A tryptophan, with its broad aromatic ring, lay in a helical stretch of the target, the chemotaxis protein CheW from Gammaproteobacteria. An 87-residue helical minibinder was varied against this protein. All structures and binding effects here were computed, and none was measured in a laboratory.

Target: MDEPIKNCWSTIGVWGTEEEKCPRLEEVLHCRNCEVYSNAGRSLLSRAIPEDYQDYWTSLLAKEKIRKSHDSTSVVVFRLGDEWLGLPTITIKEISEIRPVHGIPNSQSLVVKGLVNVRGELKLWVSMGRLLSVDKGGDTGTSALRKSFLERLVIFVKNGEQFVFPVSEVIGTHRIWKENIREVPATAANSIYSHLTGLFELEGRHVGLLDPELLFNSLQRNLV

Starting binder: DIEERLLDLFEDVDEDDPDGLESALKLAKFMLEELVESGNYEEAEIFVNLLSFFVQEIFDNFDIDFDGFNDVFGRIREIAEEILSFQ

Here is the predicted structure of the unmutated complex.
Amino acid sequence: MDEPIKNCWSTIGVWGTEEEKCPRLEEVLHCRNCEVYSNAGRSLLSRAIPEDYQDYWTSLLAKEKIRKSHDSTSVVVFRLGDEWLGLPTITIKEISEIRPVHGIPNSQSLVVKGLVNVRGELKLWVSMGRLLSVDKGGDTGTSALRKSFLERLVIFVKNGEQFVFPVSEVIGTHRIWKENIREVPATAANSIYSHLTGLFELEGRHVGLLDPELLFNSLQRNLV
Amino acid sequence: DIEERLLDLFEDVDEDDPDGLESALKLAKFMLEELVESGNYEEAEIFVNLLSFFVQEIFDNFDIDFDGFNDVFGRIREIAEEILSFQ
Repeated sequence: MDEPIKNCWSTIGVWGTEEEKCPRLEEVLHCRNCEVYSNAGRSLLSRAIPEDYQDYWTSLLAKEKIRKSHDSTSVVVFRLGDEWLGLPTITIKEISEIRPVHGIPNSQSLVVKGLVNVRGELKLWVSMGRLLSVDKGGDTGTSALRKSFLERLVIFVKNGEQFVFPVSEVIGTHRIWKENIREVPATAANSIYSHLTGLFELEGRHVGLLDPELLFNSLQRNLV
Repeated sequence: DIEERLLDLFEDVDEDDPDGLESALKLAKFMLEELVESGNYEEAEIFVNLLSFFVQEIFDNFDIDFDGFNDVFGRIREIAEEILSFQ
């Protein structure tokens, strides 16, 4: 009755420190290609769930969707230049790493800048900064270089159409209670404020909540 | 906190909406990667355990079979295996 070596990938495998390495490395080359490693991960994800947890989570998923939608909204918060903005999480399909952009010949749009391939699908790459007139101002060269590692692509979806845009930073999803969303001041004269549903604070940041319908209409008006 | 943030990803997802489920799982993947990249390994482990539960509940209760789930599920398994190697 042979027992497999527990956590062999961390002892005699690629992440291990033992002098004598796993003999299977000659064939699989890396533990990620080995069934022992893959089965351990599958076992972690397939553990039996206690009976009360199963009923609890099932009920929570159904009830949380109804209650949270009534009193709050889930928002993806990101930075565009020096501005913190948010979009309802339901309008965000994906957040990914920066990818190469392919130019569109003869494009005269200041907003639509090209196409990007996301897992085999070409999507419109748009400049949200140009659309909202949020060109960065205050960063120095050194500060801008350090912050370039935080850049991400956000995929916005509305009315069956998708738009991809780069952002300077994403701080993830957050639940925002509707009572904490303030009205937009009427004195603002910039394009950002004309696209907001409201304003809220998150961890010391002033965040503008974008209206997906207004944003979509503006994107549509800027297509060539 | 991290548990509640994970639950929020699924708050507007209907049982019959595979695109919504795929999007929620992709956002969850981003959150997990952010936790790992920022060195928050304890929170990442908690997140993986909860996400594993949700993925299993989604597959068991929704009878869903689409390409997006297989890709995200495989990535979650890889991240879980990396977390195991840190133990």

The starting binder, which had no reliable pose on CheW, served as the first working design. Each step altered the working design, and only improvements were carried forward.

Step 1 made Glu4→Lys + Glu22→Arg + Leu27→Phe in helices 1 and 2, where no contacts could be assigned. The binder with these replacements was a weaker predicted hit than the working design. Two charge reversals and a larger hydrophobic group still left it without a dependable pose.

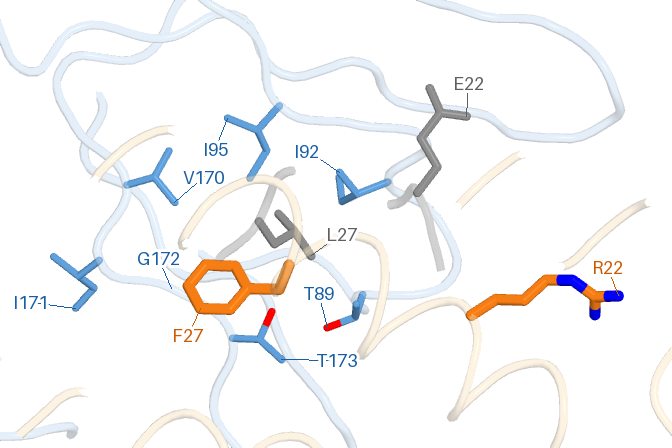
Leu27→Phe and Glu22→Arg near CheW Thr89, Ile95 and Thr173, with old side chains gray, new ones orange and target residues blue. Only one of the repeated predictions is pictured each time, with dashes for its possible hydrogen bonds; a bond that most other predictions lack is treated as absent in the text.

Step 2 made Val13→Leu + Glu82→Trp, in a loop and helix 4, neither with known partners. The pair was expected to weaken the complex. The pose remained uncertain, so contacts offered no explanation.

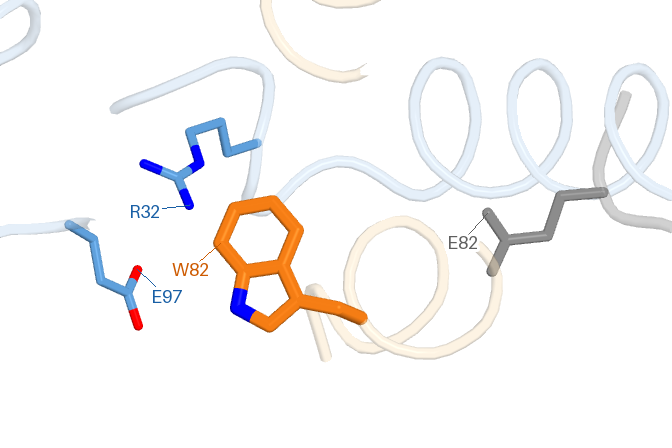
Glu82→Trp near CheW Arg32 and Glu97, with the old binder laid onto the new pose.

Step 3 made Phe30→Met + Phe54→Val + Asn61→Phe + Phe73→Ile across helices 2 to 4, again without assignable contacts. According to the prediction, the binder became worse at holding the target. Removing three rings and adding one produced no settled interface.

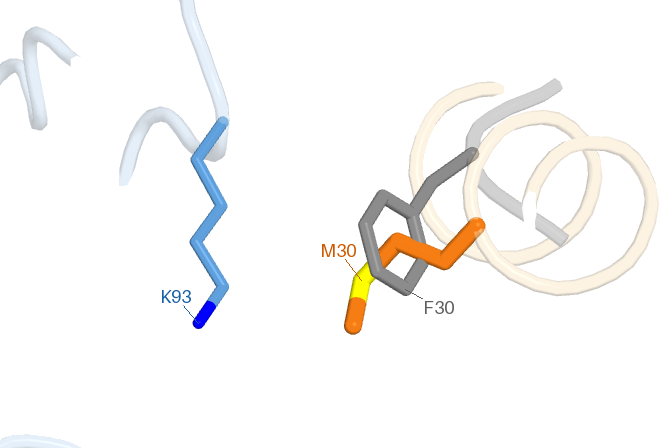
Phe30→Met near CheW Lys93, with the old binder laid onto the new pose.

Step 4 made Leu7→Met + Glu22→Gln + Glu37→Met at unplaced positions in helices 1 and 2. Predicted affinity stayed about the same. The variant, with two fewer acids, still had no trustworthy pose and was set aside.

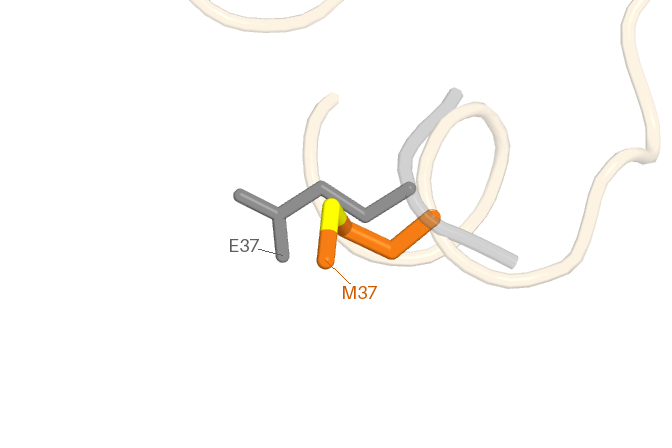
Glu37→Met, with the old binder laid onto the new pose and no target residue close enough to draw.

Step 5 made Glu11→Ile + Glu57→Tyr, in helices 1 and 3, where neither acid had an established partner. This binder was a far stronger predicted hit and became the working design. A credible pose appeared, with Ile11 against CheW Glu64, Lys65, Lys68, Ser69 and Arg175, and the binder's Tyr57 on CheW Thr58. Uncharged side chains were probably easier to bury than acids, and isoleucine could rest on the carbon stems of charged neighbours. Neither replacement was tested alone.

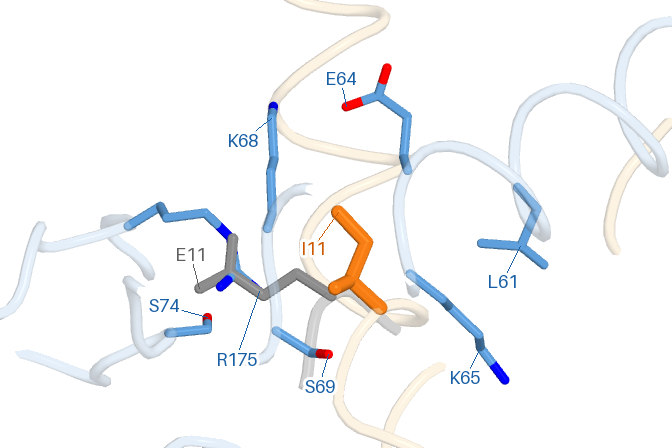
Glu11→Ile among CheW Glu64, Lys65, Lys68, Ser69 and Arg175.

Step 6 made Glu37→Arg + Phe53→Val + Asp71→Glu + Arg75→Glu. Glu37 had grazed CheW Arg152, and Phe53 in helix 3 had rested on CheW Ile49 and Tyr53. In helix 4, Asp71 had brushed CheW Arg119, while Arg75 had no steady partner. The set was expected to strengthen the complex and was kept. In a shifted pose, Glu71 and Glu75 both formed salt bridges with CheW Arg119, and Arg37 paired with CheW Glu97 despite the nearby positive charge of Arg152. Val53 retained the old contacts and added CheW Gln54. Better charge matching was a plausible reason.

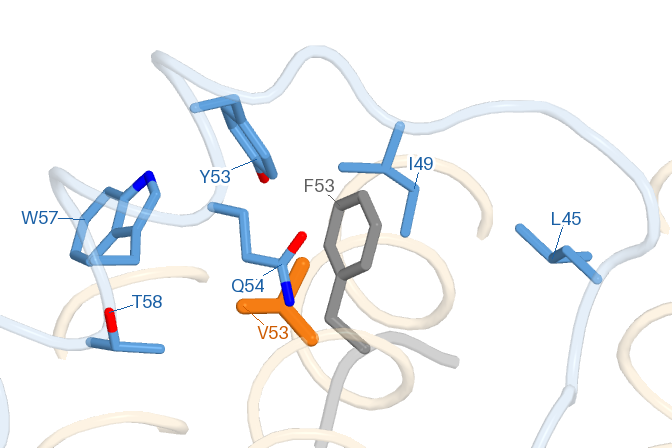
Phe53→Val beside CheW Ile49, Tyr53 and Gln54.

Step 7 made Phe10→Thr + Glu75→Asp. Phe10 in helix 1 had formed a backbone hydrogen bond with CheW Lys65, and Glu75 had bridged to CheW Arg119. The prediction made the binder far worse at holding the target. Asp75 preserved the bridge, but Thr10 only skimmed CheW Leu61 and Lys65, and packing was lost elsewhere as the pose moved. The ring may have braced the backbone for its hydrogen bond.

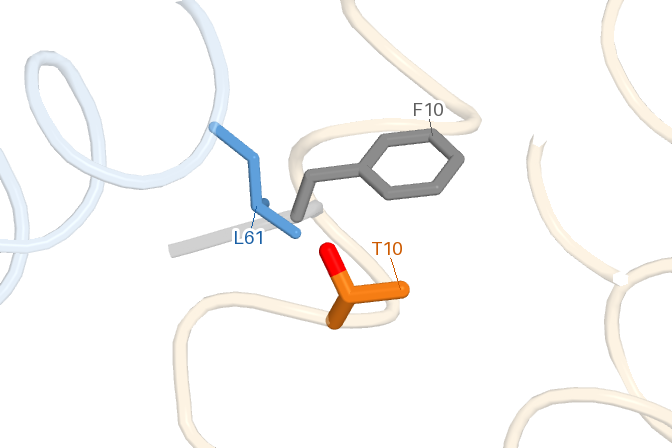
Phe10→Thr near CheW Leu61.

Step 8 made Glu22→Asp + Ile46→Ala + Glu71→Arg + Glu75→Lys. The first two had lightly touched CheW Lys93 and Tyr53, respectively, and the last two had paired with CheW Arg119. Predicted affinity went down. Ala46 kept its faint contact, the other three had no steady partners, and the pose shifted. Putting positive charges where acids had held an arginine was the likeliest cost.

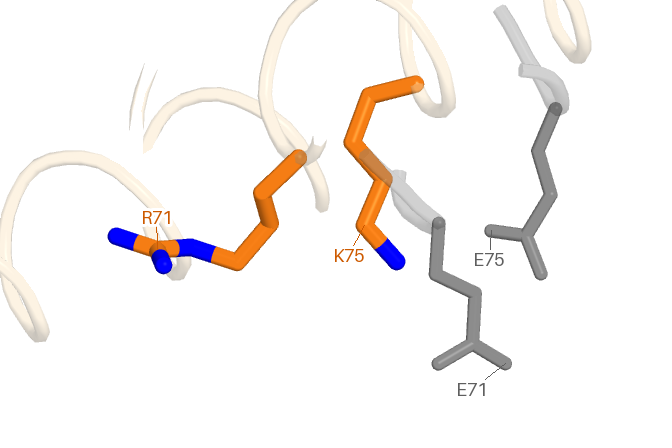
Glu71→Arg and Glu75→Lys, with the old binder laid onto the new pose and no target residue close enough to draw.

Step 9 made Glu3→Val + Leu9→His + Ile11→Trp + Phe30→Val. Glu3 had lain on CheW Trp57, Leu9 on CheW Thr173, Ile11 against the target's Glu64 to Lys68 stretch, and Phe30 on CheW Ile95, Arg152 and Val170. This binder was a far weaker predicted hit. No reliable pose survived. Tryptophan may have crowded position 11, while valine may have been too short at position 30.

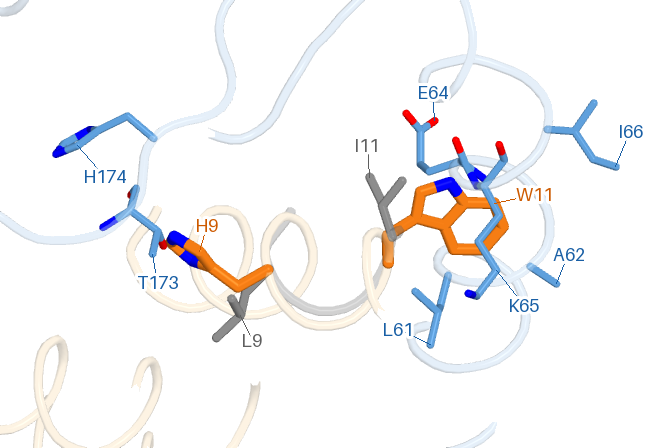
Ile11→Trp and Leu9→His near CheW Glu64, Lys65 and Thr173, with the variant laid onto the earlier pose.

Step 10 made Arg37→Thr + Phe54→Met. Arg37 had bridged to CheW Glu97, and Phe54 had covered CheW Trp57 and Leu61. The pair was expected to weaken the complex. In the shifted pose, Thr37 had no steady partner and Met54 kept only the tryptophan contact. The lost charge pair and narrower hydrophobic cover could both have contributed.

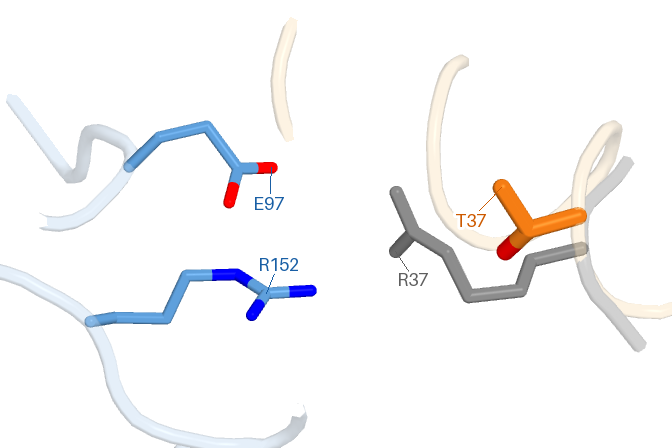
Arg37→Thr near CheW Glu97 and Arg152.

Step 11 made Phe30→Ile + Arg37→Met + Gln56→Tyr + Phe66→Tyr. Phe30 had rested on CheW Ile95, Arg152 and Val170, and Arg37 had paired with CheW Glu97. Gln56 had grazed CheW Gln54, and Phe66 had lain on CheW Gly41 and Arg42. According to the prediction, the binder held the target far less well. The pose became uncertain, as in step 9, which had also removed the ring at position 30, though neither step isolated it.

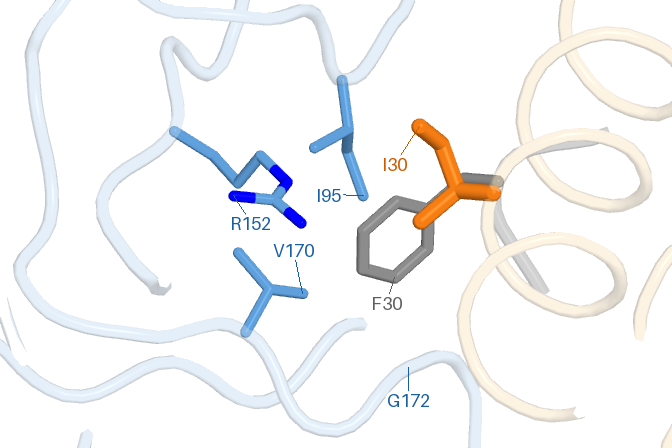
Phe30→Ile near CheW Ile95, Arg152 and Val170, with the variant laid onto the earlier pose.

Step 12 made Leu7→Ala + Leu9→Glu + Arg37→Gln + Phe59→Lys. Leu7 had touched CheW Leu60, Leu61 and Glu64, and Leu9 CheW Thr173. Arg37 had bridged to CheW Glu97, and Phe59 had brushed CheW Arg42. Predicted affinity fell sharply. The pose moved, Ala7 reached only CheW Leu60, and Lys59 had no steady contact. Glu9 and Gln37 gained hydrogen bonds to CheW Thr173 and Arg152, respectively, which apparently could not repay the lost packing and salt bridge.

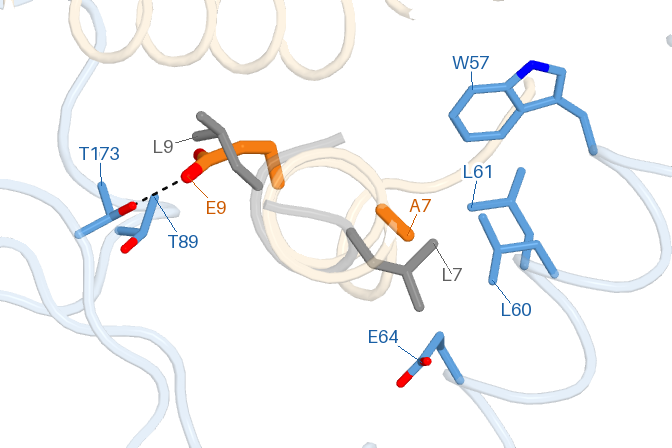
Leu7→Ala and Leu9→Glu near CheW Leu60, Leu61, Glu64 and Thr173.

Step 13 made Glu22→Lys + Met31→Val + Leu50→Ile. The first two had skimmed CheW Lys93 and Thr173, respectively, while Leu50 in helix 3 had spanned CheW Tyr53 and Trp57. This binder was a weaker predicted hit. Lys22 had no steady partner, Val31 stayed marginal, and Ile50 kept only the tryptophan. Isoleucine, branching closer to the backbone, perhaps fitted the two rings less well, although packing also changed elsewhere.

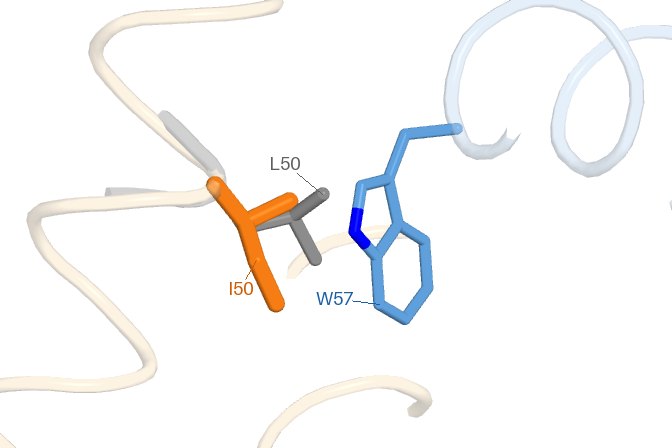
Leu50→Ile beside CheW Trp57, with the old binder laid onto the new pose.

Step 14 made Leu7→Phe + Val55→Thr + Leu84→Glu. Leu7 had sat on CheW Leu60, Leu61 and Glu64, Val55 had grazed CheW Arg42, and Leu84 had rested on CheW Leu45. The set was expected to strengthen the complex and became the working design. Phe7 kept leucine's partners and also reached CheW Trp57 and Lys68, while Thr55 and Glu84 made only faint contacts. The pose shifted, bringing helix 3 onto CheW Arg47. A ring filling the broad hydrophobic patch was a likely, though unisolated, cause, consistent with alanine's poor showing there.

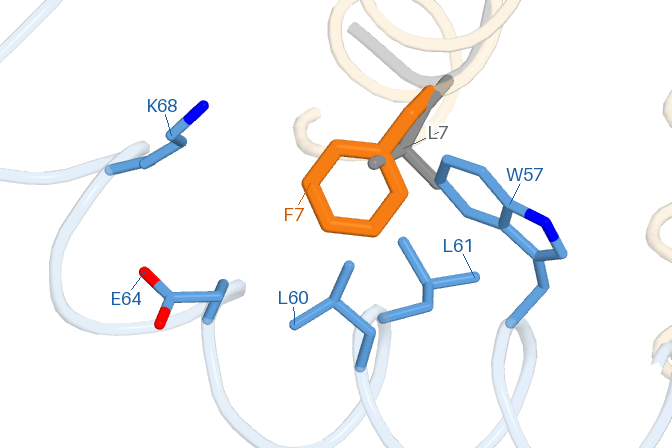
Leu7→Phe against CheW Trp57, Leu60, Leu61, Glu64 and Lys68.

Step 15 made Glu4→Lys + Asp12→Glu + Leu51→Glu + Glu81→Asp. Glu4 had brushed CheW Lys68, and Asp12 had bridged to CheW Arg175. Leu51 had rested on CheW Leu44, and Glu81 had hydrogen-bonded to CheW Asn7. The prediction made the binder far worse at holding the target. No dependable pose remained. A charge placed against a leucine was one suspect, but the altered reach of two acids could also have mattered.

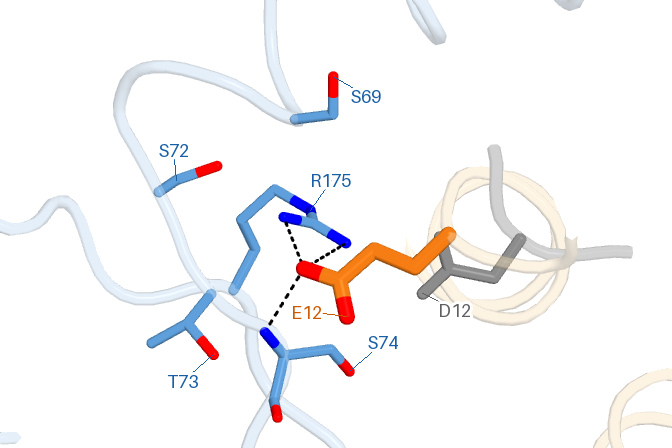
Asp12→Glu near CheW Ser69 and Arg175.

Step 16 made Phe59→Glu + Gly74→Ala. Phe59 had lain on CheW Leu45, and Gly74 in helix 4 had skimmed CheW Tyr37 and Gly41. Predicted affinity went down. Glu59 gained a salt bridge with CheW Arg42, and Ala74 met CheW Arg32 and Tyr37. However, Phe10 lost its backbone hydrogen bond and Ile11 part of its packing. These losses, with the uncovered leucine, may have outweighed the gains.

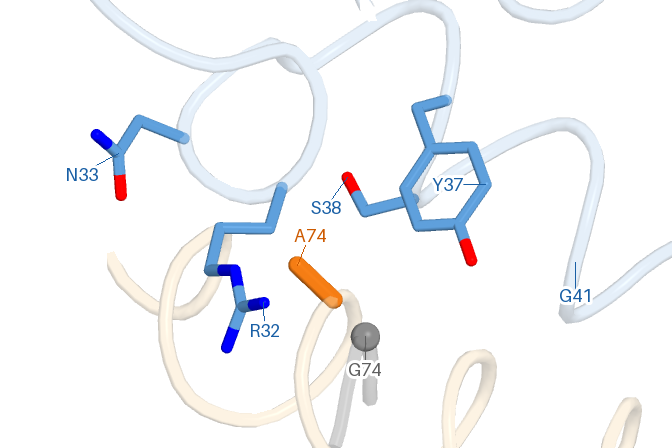
Gly74→Ala near CheW Arg32, Tyr37 and Gly41.

The best design combined steps 5, 6 and 14. It was predicted to bind far better than the start, with a confidently modelled interface.

Final binder: DIEERLFDLFIDVDEDDPDGLESALKLAKFMLEELVRSGNYEEAEIFVNLLSVFTQYIFDNFDIDFDGFNEVFGEIREIAEEIESFQ

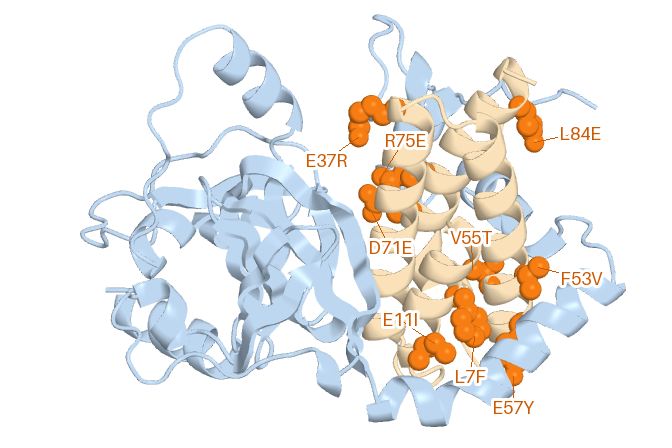
The final complex, with CheW pale blue, the binder pale orange and side chains differing from the start as orange spheres.

Although replacements were always tested in groups, the predictions favored a consistent pattern. The target's helix bearing Tyr53, Trp57, Leu60 and Leu61 suited broad hydrophobic cover from binder Phe7, Leu50 and Phe54. Nearby, binder Phe10, Ile11 and Tyr57 accompanied a well-defined pose. Binder Phe30 covered CheW Ile95 and Val170, while binder Leu51 and Phe59 covered CheW Leu44 and Leu45.

Around this packing, the predictions favored complementary charges: acids at binder positions 71 and 75 for CheW Arg119, aspartate at 12 for CheW Arg175, and arginine at 37 for CheW Glu97. They disfavored sets that shrank the rings at binder positions 10 and 30, put tryptophan at 11, turned positive charges toward CheW Arg119, or traded hydrophobic contacts for charged ones, even when a new hydrogen bond or salt bridge appeared.